The starting design was a 64-residue helical minibinder, set against a limonene-1,2-epoxide hydrolase domain-containing protein from Mycobacteriaceae.

Target sequence: MGSSPASAKRRHSAIAGNECPGSGPATTATRIGFTLPQRPAATLAYAGKMTELTGTTVANTRTVEGFLNALQDADYEAADAALADDLVYENVGLPTIHGRARAMKLFRQMEGRAAFEVKIHRIAADGGAVLTERTDALIFGPLRLQFWVCGVFEVHNGRITLWRDYFDFFDMLKATARGLAALVVPSLKAAF

Starting binder sequence: SVYQDLFEFVYNQFMLSDEDSDEAKEKIRQLKAIADANKDSPDSDLIYVIALAQVFRVYKESQQ

Predicted complex (target, then binder):
Amino acid sequence: MGSSPASAKRRHSAIAGNECPGSGPATTATRIGFTLPQRPAATLAYAGKMTELTGTTVANTRTVEGFLNALQDADYEAADAALADDLVYENVGLPTIHGRARAMKLFRQMEGRAAFEVKIHRIAADGGAVLTERTDALIFGPLRLQFWVCGVFEVHNGRITLWRDYFDFFDMLKATARGLAALVVPSLKAAF
Amino acid sequence: SVYQDLFEFVYNQFMLSDEDSDEAKEKIRQLKAIADANKDSPDSDLIYVIALAQVFRVYKESQQ
Repeated sequence: MGSSPASAKRRHSAIAGNECPGSGPATTATRIGFTLPQRPAATLAYAGKMTELTGTTVANTRTVEGFLNALQDADYEAADAALADDLVYENVGLPTIHGRARAMKLFRQMEGRAAFEVKIHRIAADGGAVLTERTDALIFGPLRLQFWVCGVFEVHNGRITLWRDYFDFFDMLKATARGLAALVVPSLKAAF
Repeated sequence: SVYQDLFEFVYNQFMLSDEDSDEAKEKIRQLKAIADANKDSPDSDLIYVIALAQVFRVYKESQQ
């Protein structure tokens, strides 16, 4: 009864049981019914492995979605619980923060002062890696800074070990300019 | 000021990082001090946006 990481690597295990769509006992297959091959142990192991890998990748996407939603809901206890102690928080073009405690100190700076909103356009997992295409918004009172982001997460043992976001410098300049202009002309405020 | 809060969020990312040089951090602290000295100005949001741009400039130069 083994399991294995999702990714491109697969594990094979044996499971009792041996029928493809048929439900008959193995002995029945020995007559003209022996034209129906029993599902071999390797085939059952593939099916079990595929089911486990699918479950793991779904769980990993749920972990990432849950974390981003926790930040959006300002539920910093739930966000903290989703992170591994050795988290690497990386925004390409900014210095990297190592450690869950340091990252949570940064995120908690927003409590009572700012909000985070996220719209996930696409999310896909390959083993421990979870890739997202999102629109994020940082909200400071009337100021809304909204920008497009692609991010890579790594999830291990149900906890996030890497959050790396990629965003374009010119998109950040446009978001800053739009946010500033919207303080005077509210109809320019970005929205999902 | 609303841009003061954004500036402080980014500022703290630099100060909480263990990978930045002490020289870059000191320049960034000076930029914060200059911006904070103008926090009550009617132009404080613009001043913080300019300070933020200079923080990114300091960081980019420190990577070279």

All structures and changes in binding described here were computed, and none was measured.

The binder's first helix supplied most of the interface. At one end, its Val2, Tyr3 and Leu6 met a hydrophobic patch that included target Phe140, Leu143 and Leu145, while its Asp5 and Glu8 formed salt bridges with target Arg113. Farther along, binder Phe9, Asn12, Gln13 and Leu16 faced the target helix bearing Leu106 and Gln109. The binder loop that followed ran beside target residues 95 to 98, and Phe56 and Tyr59 reached from the binder's third helix to target Leu94.

With Gln13→Tyr, the first mutant likely ranked far above the starting design as a binder. Glutamine had already touched target Leu94, Ile97 and Leu106 and hydrogen-bonded to the backbone of Pro95. Tyrosine kept all of this, rested against Pro95 and added a hydrogen bond to target Asn91. An aromatic ring tipped with a hydroxyl appeared well suited to a hydrophobic site with a polar partner within reach. This mutant became the incumbent, the design on which further edits were made and against which they were judged.

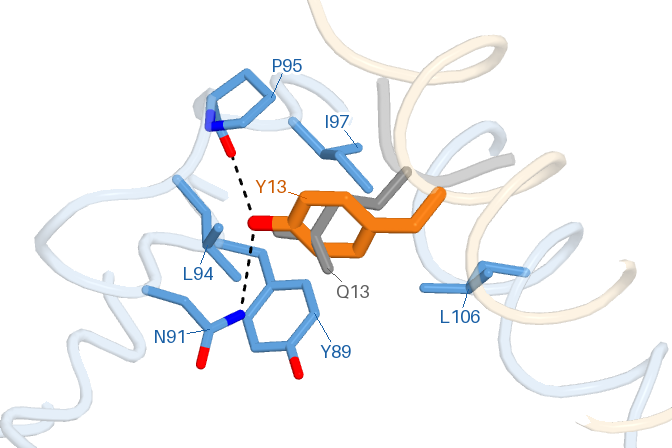
Gln13→Tyr, with the old side chain in gray, the new one in orange and target residues, including Asn91, Pro95 and Leu106, in blue. The close-ups each come from a single predicted structure, whose polar contacts are dashed; the description keeps to bonds found in a majority of the models.

Engineered into the incumbent, Tyr3→Trp was predicted to preserve binding. Tyrosine lay against target Leu180 and Leu183, and the larger indole also reached Leu143. The extra hydrophobic contact near the start of the helix brought no evident benefit, so Tyr3 stayed.

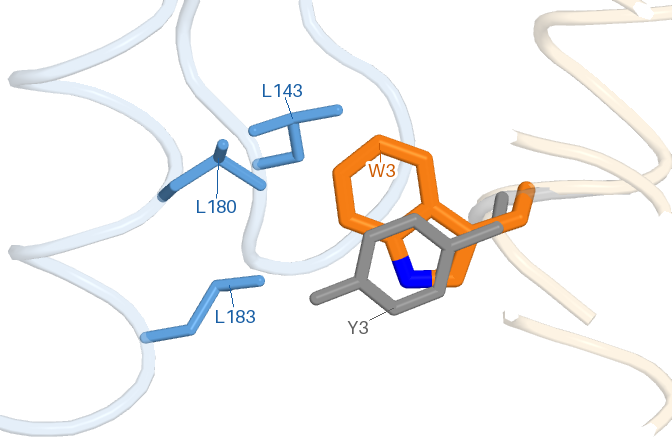
Tyr3→Trp beside target Leu143, Leu180 and Leu183.

According to the prediction, Leu16→Tyr made the binder no better or worse at holding the target. At the far end of the first helix, either side chain leaned on target Lys105 and Leu106. The mutant gained a backbone hydrogen bond with target Arg102, while binder Asn12 lost its close fit against target Gln109. Leucine was retained.

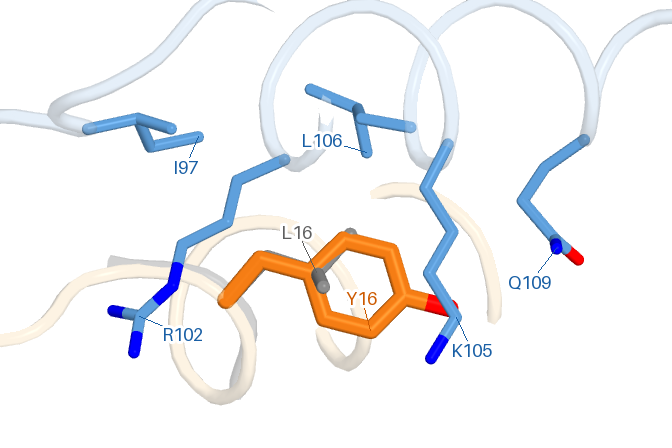
Leu16→Tyr near target Arg102, Lys105, Leu106 and Gln109.

Following Tyr13→Met, the binder was expected to bind far more weakly. Methionine still reached target Leu94 and Leu106, but it gave up contact with Pro95 and Ile97, along with the hydrogen bonds to Asn91 and the Pro95 backbone. Hydrophobicity alone seemed insufficient at this site, and the incumbent kept its tyrosine.

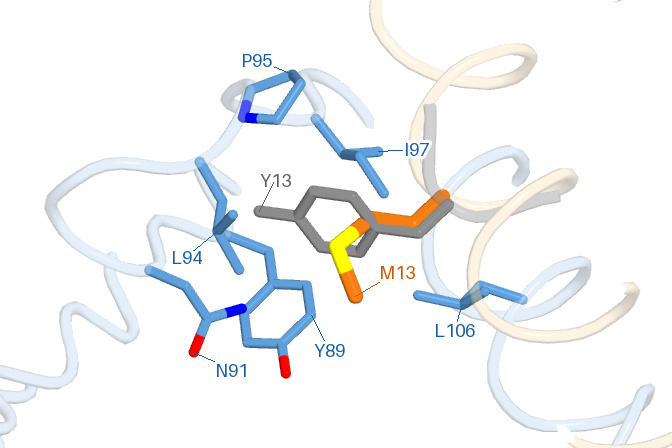
Tyr13→Met among target Asn91, Leu94, Pro95, Ile97 and Leu106.

With Leu6→Phe, the mutant likely ranked alongside the incumbent. The ring maintained leucine's contacts with Phe140 and Leu145 on the target's strands and added Leu143, while binder Val49 met target Leu180. As at position 3, a larger side chain covered more of the patch without a clear return, and the edit was set aside.

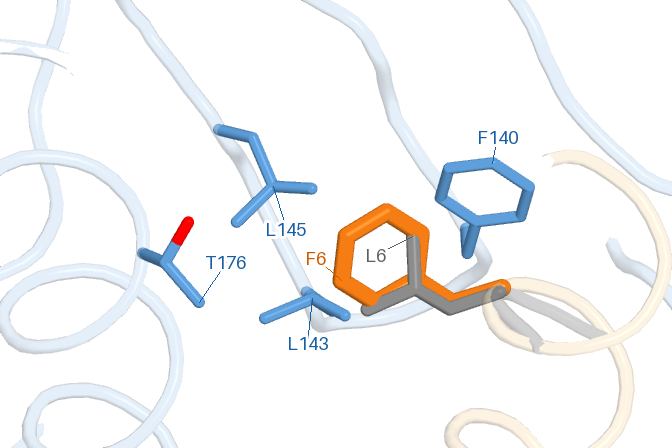
Leu6→Phe facing target Phe140, Leu143 and Leu145.

Introduced into the incumbent, Tyr59→Ala left the computed binding about the same. The tyrosine had extended from the third helix onto target Leu94 and Pro95, whereas alanine made no lasting contact with the target. The ring therefore seemed to contribute little, despite its place in the interface. The incumbent was unchanged.

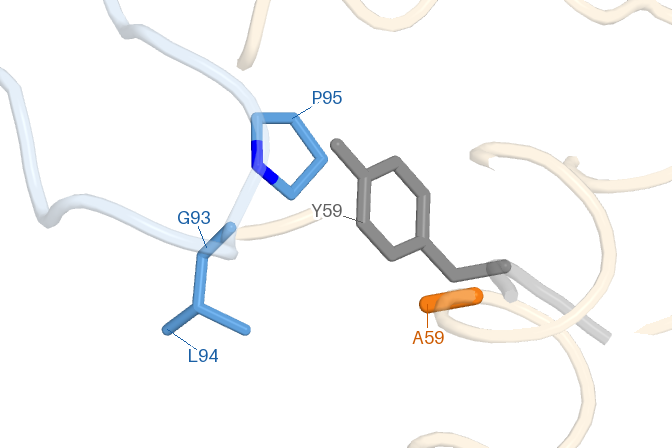
Tyr59→Ala opposite target Gly93, Leu94 and Pro95.

According to the prediction, Asn12→Leu made the binder better at holding the target. Asparagine had hydrogen-bonded to target Gln109. Leucine gave up that bond but stayed against Gln109 and reached Leu106, and binder Leu16, a helical turn away, gained contact with target Ile97 and Arg102. A nonpolar residue may have suited this spot because an amide must shed water on binding, a cost its hydrogen bond does not always repay. The mutant, carrying Leu12 and Tyr13, became the incumbent.

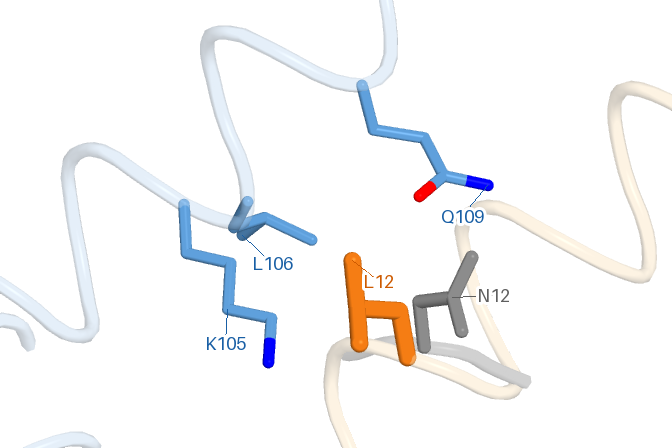
Asn12→Leu alongside target Lys105, Leu106 and Gln109.

Following Leu16→Tyr, Phe56→Ser and Tyr59→Phe together, the binder was predicted to bind much more weakly. Tyr16 lost leucine's contacts with target Ile97 and Arg102, Ser56 no longer held target Leu94, and Phe59 sat much as tyrosine had. Binder Leu12 also parted from target Leu106. Since Tyr16 had been tolerated earlier and position 59 had accepted alanine, loss of the Phe56 ring was a plausible cause. That edit was never tested alone, however, and Tyr16 might have fitted less well beside Leu12 than beside Asn12. None of the edits was kept.

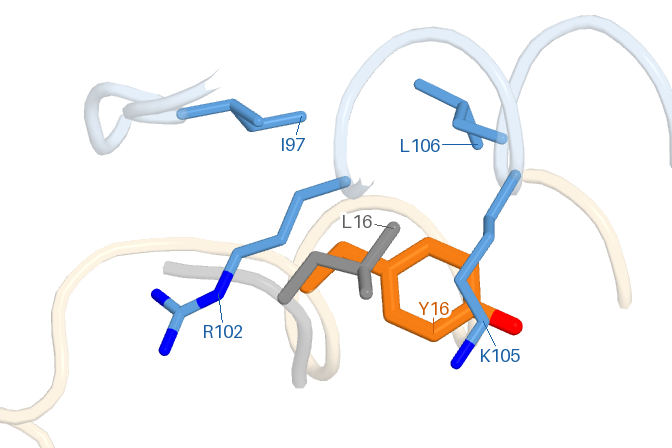
Leu16→Tyr with target Ile97, Arg102, Lys105 and Leu106.

With Val2→Ala, Glu8→Asp and Phe14→His, all in the first helix, the mutant likely ranked level with the incumbent. Ala2 lost target Pro142 but still touched Phe140 and Leu143. Asp8 kept the salt bridge to target Arg113 and gained a backbone hydrogen bond with Gln109, and His14 took over phenylalanine's contact with target Pro95. Each replacement preserved much of its predecessor's role, which may explain the even result. The incumbent stood.

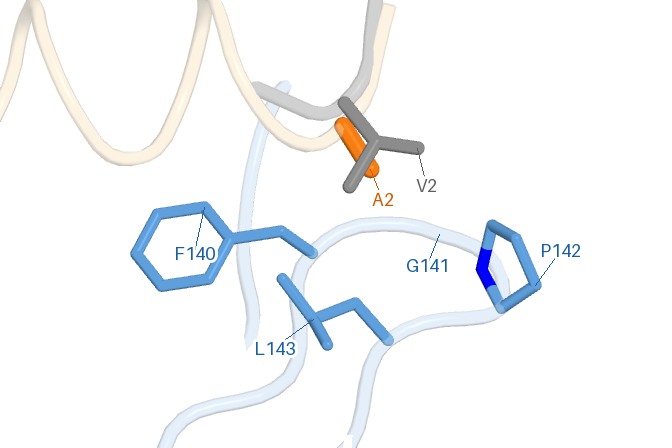
Val2→Ala next to target Phe140, Pro142 and Leu143.

Engineered into the incumbent, Leu12→Ala was predicted to preserve binding. Alanine remained against target Gln109 but fell short of Leu106, and binder Leu16 drew away from target Ile97 and the side of Arg102. These were the very contacts that had arrived with Leu12, so they could not readily explain its advantage over asparagine. Removing the polar amide may have mattered more than adding bulk. Leu12 was carried forward.

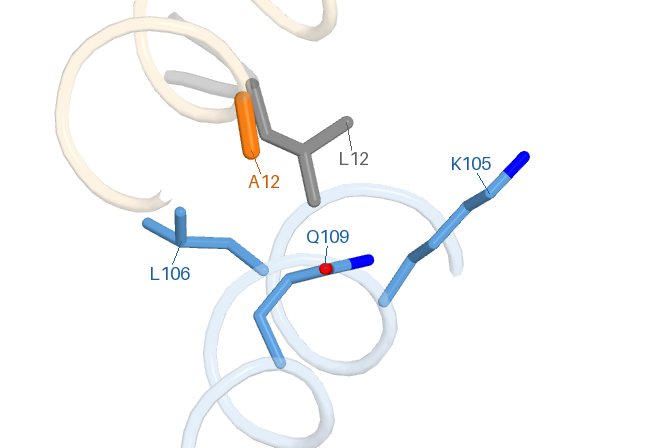
Leu12→Ala near target Lys105, Leu106 and Gln109.

According to the prediction, Glu8→Lys, Tyr13→Trp and Tyr59→Leu together made the binder far worse at holding the target. Lys8 put a positive charge beside target Arg113, where there had been a salt bridge. Trp13 touched target Tyr89 and Asn91 and kept the bond to the Pro95 backbone, but lost the hydrogen bond to Asn91. Leu59 still covered target Leu94 and Pro95, while binder Leu6 lost target Leu145. Charge repulsion and an altered fit at position 13 were both credible causes, which this mutant could not separate. It was discarded.

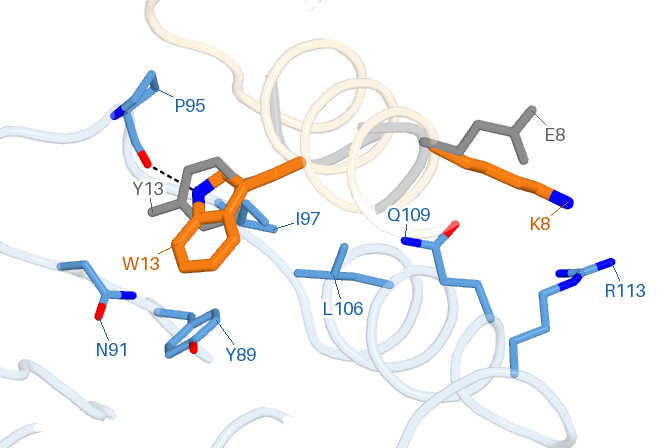
Tyr13→Trp and Glu8→Lys, with target residues including Tyr89, Asn91, Pro95 and Arg113.

Following Glu8→Asp, Leu12→Asn and Tyr13→Met, the modelled binding was far weaker. Asp8 still paired with target Arg113. Asn12 recovered its hydrogen bond to target Gln109 but lost Leu106, and Met13 again lacked tyrosine's bonds to target Asn91 and Pro95. The methionine had caused a large drop by itself, and the return to asparagine probably added to it. The incumbent remained in place.

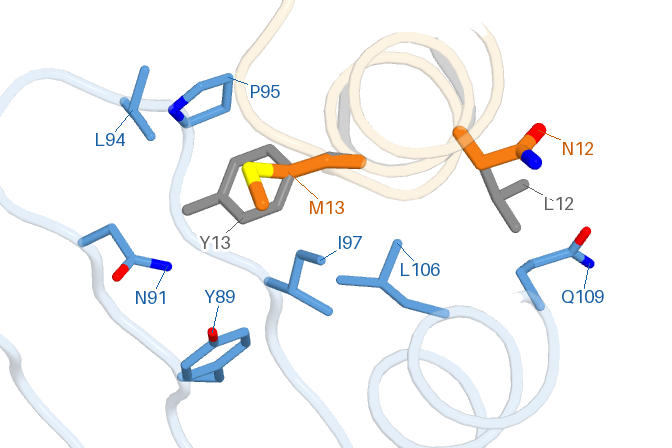
Tyr13→Met and Leu12→Asn, with target residues including Asn91, Pro95, Leu106 and Gln109.

With Glu8→Asp alone, the mutant likely ranked alongside the incumbent. Although shorter by a methylene group, aspartate still formed the salt bridge to target Arg113. Either acid apparently served, which suggested that the preceding mutant had suffered from its other edits. Glu8 was retained.

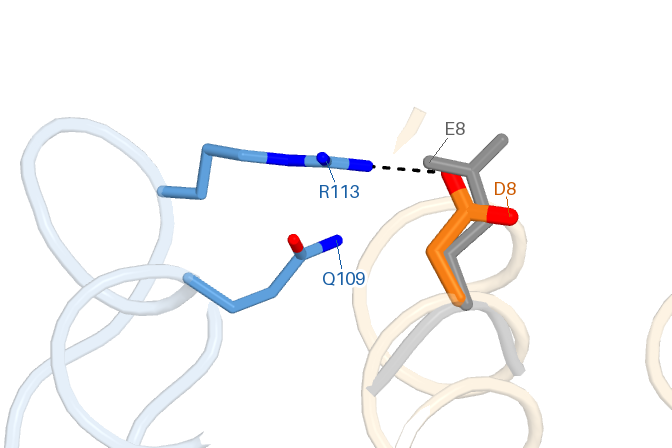
Glu8→Asp beside target Gln109 and Arg113.

Placed in the incumbent, Tyr59→Trp was expected to leave binding much as it was. The indole lay over target Leu94 and Pro95, as the phenol had. Neither shrinking nor enlarging this side chain had made a clear difference, and the edit was not adopted.

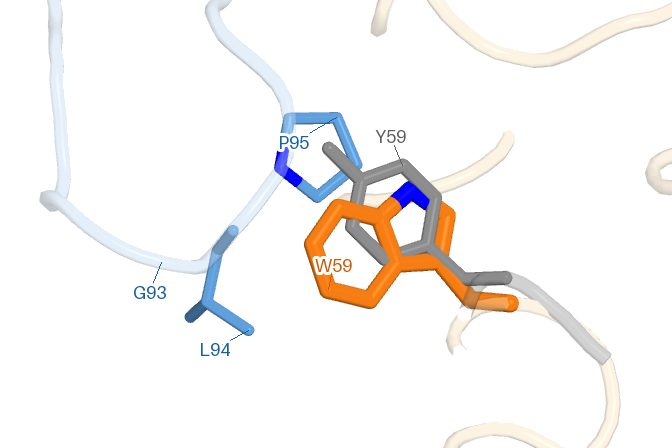
Tyr59→Trp near target Gly93, Leu94 and Pro95.

According to the prediction, Glu19→Gln made the binder neither better nor worse at holding the target. From the binder's loop, glutamate had touched target Thr96 and hydrogen-bonded to its backbone, whereas glutamine found no stable partner. Binder Ser17 also lost its bond to that threonine, but binder Asp18 gained one, backbone to backbone. The loop seemed able to trade one arrangement for another at little cost. Glu19 stayed.

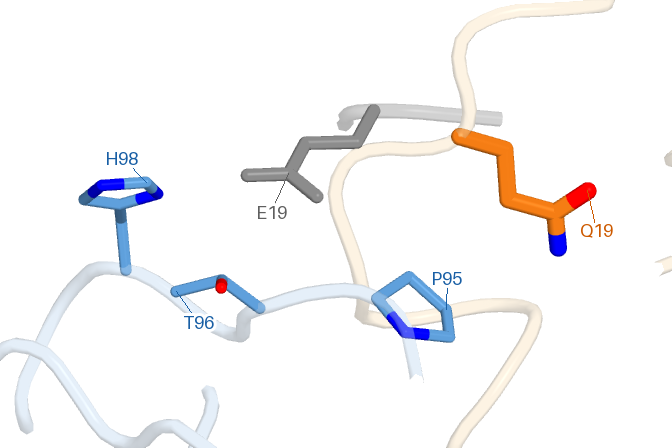
Glu19→Gln with target Pro95, Thr96 and His98.

Following Phe14→Tyr, the binder was predicted to bind more weakly. Both rings rested on target Pro95, so the local contact did not explain the loss. Elsewhere, binder Asp5 and Phe56 parted from target Phe140 and Leu94, respectively, and the loop's bond to target Thr96 again passed from binder Ser17 to Asp18. The added hydroxyl may have shifted the way the binder sat. Phenylalanine was kept.

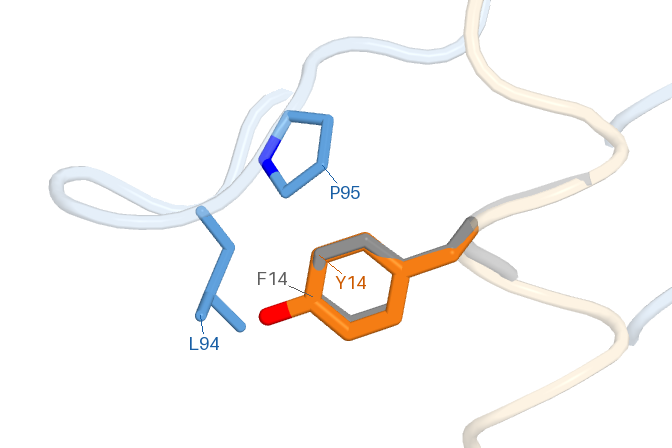
Phe14→Tyr beside target Leu94 and Pro95.

With Val2→Ala, Asp20→Val and Lys60→Tyr, the mutant likely ranked above the incumbent as a binder. Ala2 kept target Phe140 but lost Pro142 and Leu143. In the loop, Val20 offered target Pro95 a nonpolar neighbor in place of a carboxylate. On the third helix, where lysine had made no persistent contact, Tyr60 hydrogen-bonded to the backbone of target Gly93. Binder Tyr3, Leu12 and Val49 also gained contact with target Leu143, Lys105 and Leu180, respectively. Either the new bond or the better match to proline could have helped, but no edit was tested singly. All three were carried forward.

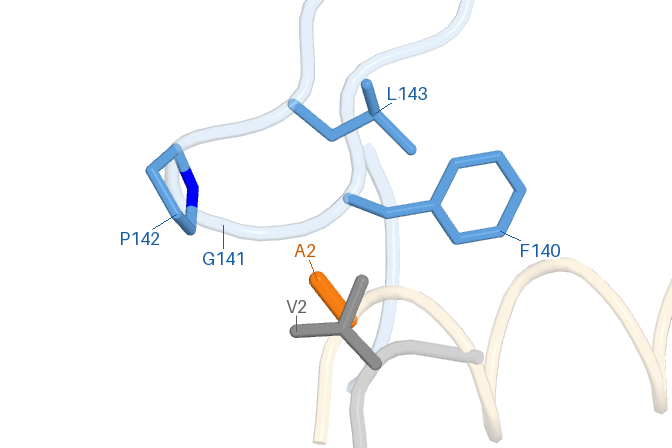
Val2→Ala facing target Phe140, Gly141, Pro142 and Leu143.

This mutant was the best of the series, and its predicted binding ranked far above that of the starting design. It combined Val2→Ala, Asn12→Leu, Gln13→Tyr, Asp20→Val and Lys60→Tyr.

Final binder sequence: SAYQDLFEFVYLYFMLSDEVSDEAKEKIRQLKAIADANKDSPDSDLIYVIALAQVFRVYYESQQ

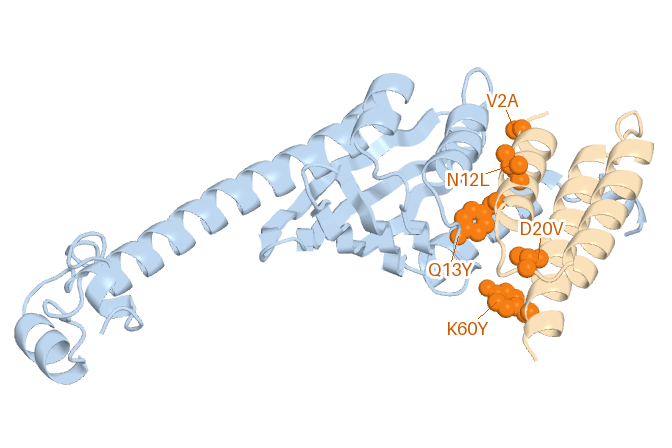
The whole final complex, with the target in pale blue, the binder in pale orange and the side chains that differ from the start as orange spheres.

Against this target, the predictions favored above all a tyrosine at binder position 13, its ring among target Leu94, Pro95, Ile97 and Leu106 and its hydroxyl available for hydrogen bonding. Beside it, they favored a nonpolar residue at position 12, where alanine did about as well as leucine, and phenylalanine over tyrosine at position 14. Either acid at position 8 suited target Arg113. The best design also kept hydrophobic side chains at positions 6, 9, 16 and 56, and gained Val20 and Tyr60 along the target's loop, although these were favored only as a set with Ala2.

Larger rings at binder positions 3, 6 and 59 brought no predicted gain. The predictions argued directly against methionine or glutamine at 13, asparagine at 12 and tyrosine at 14. On the weaker evidence of combined edits, they also discouraged tryptophan at 13, a small polar residue at 56 and a positive charge facing target Arg113.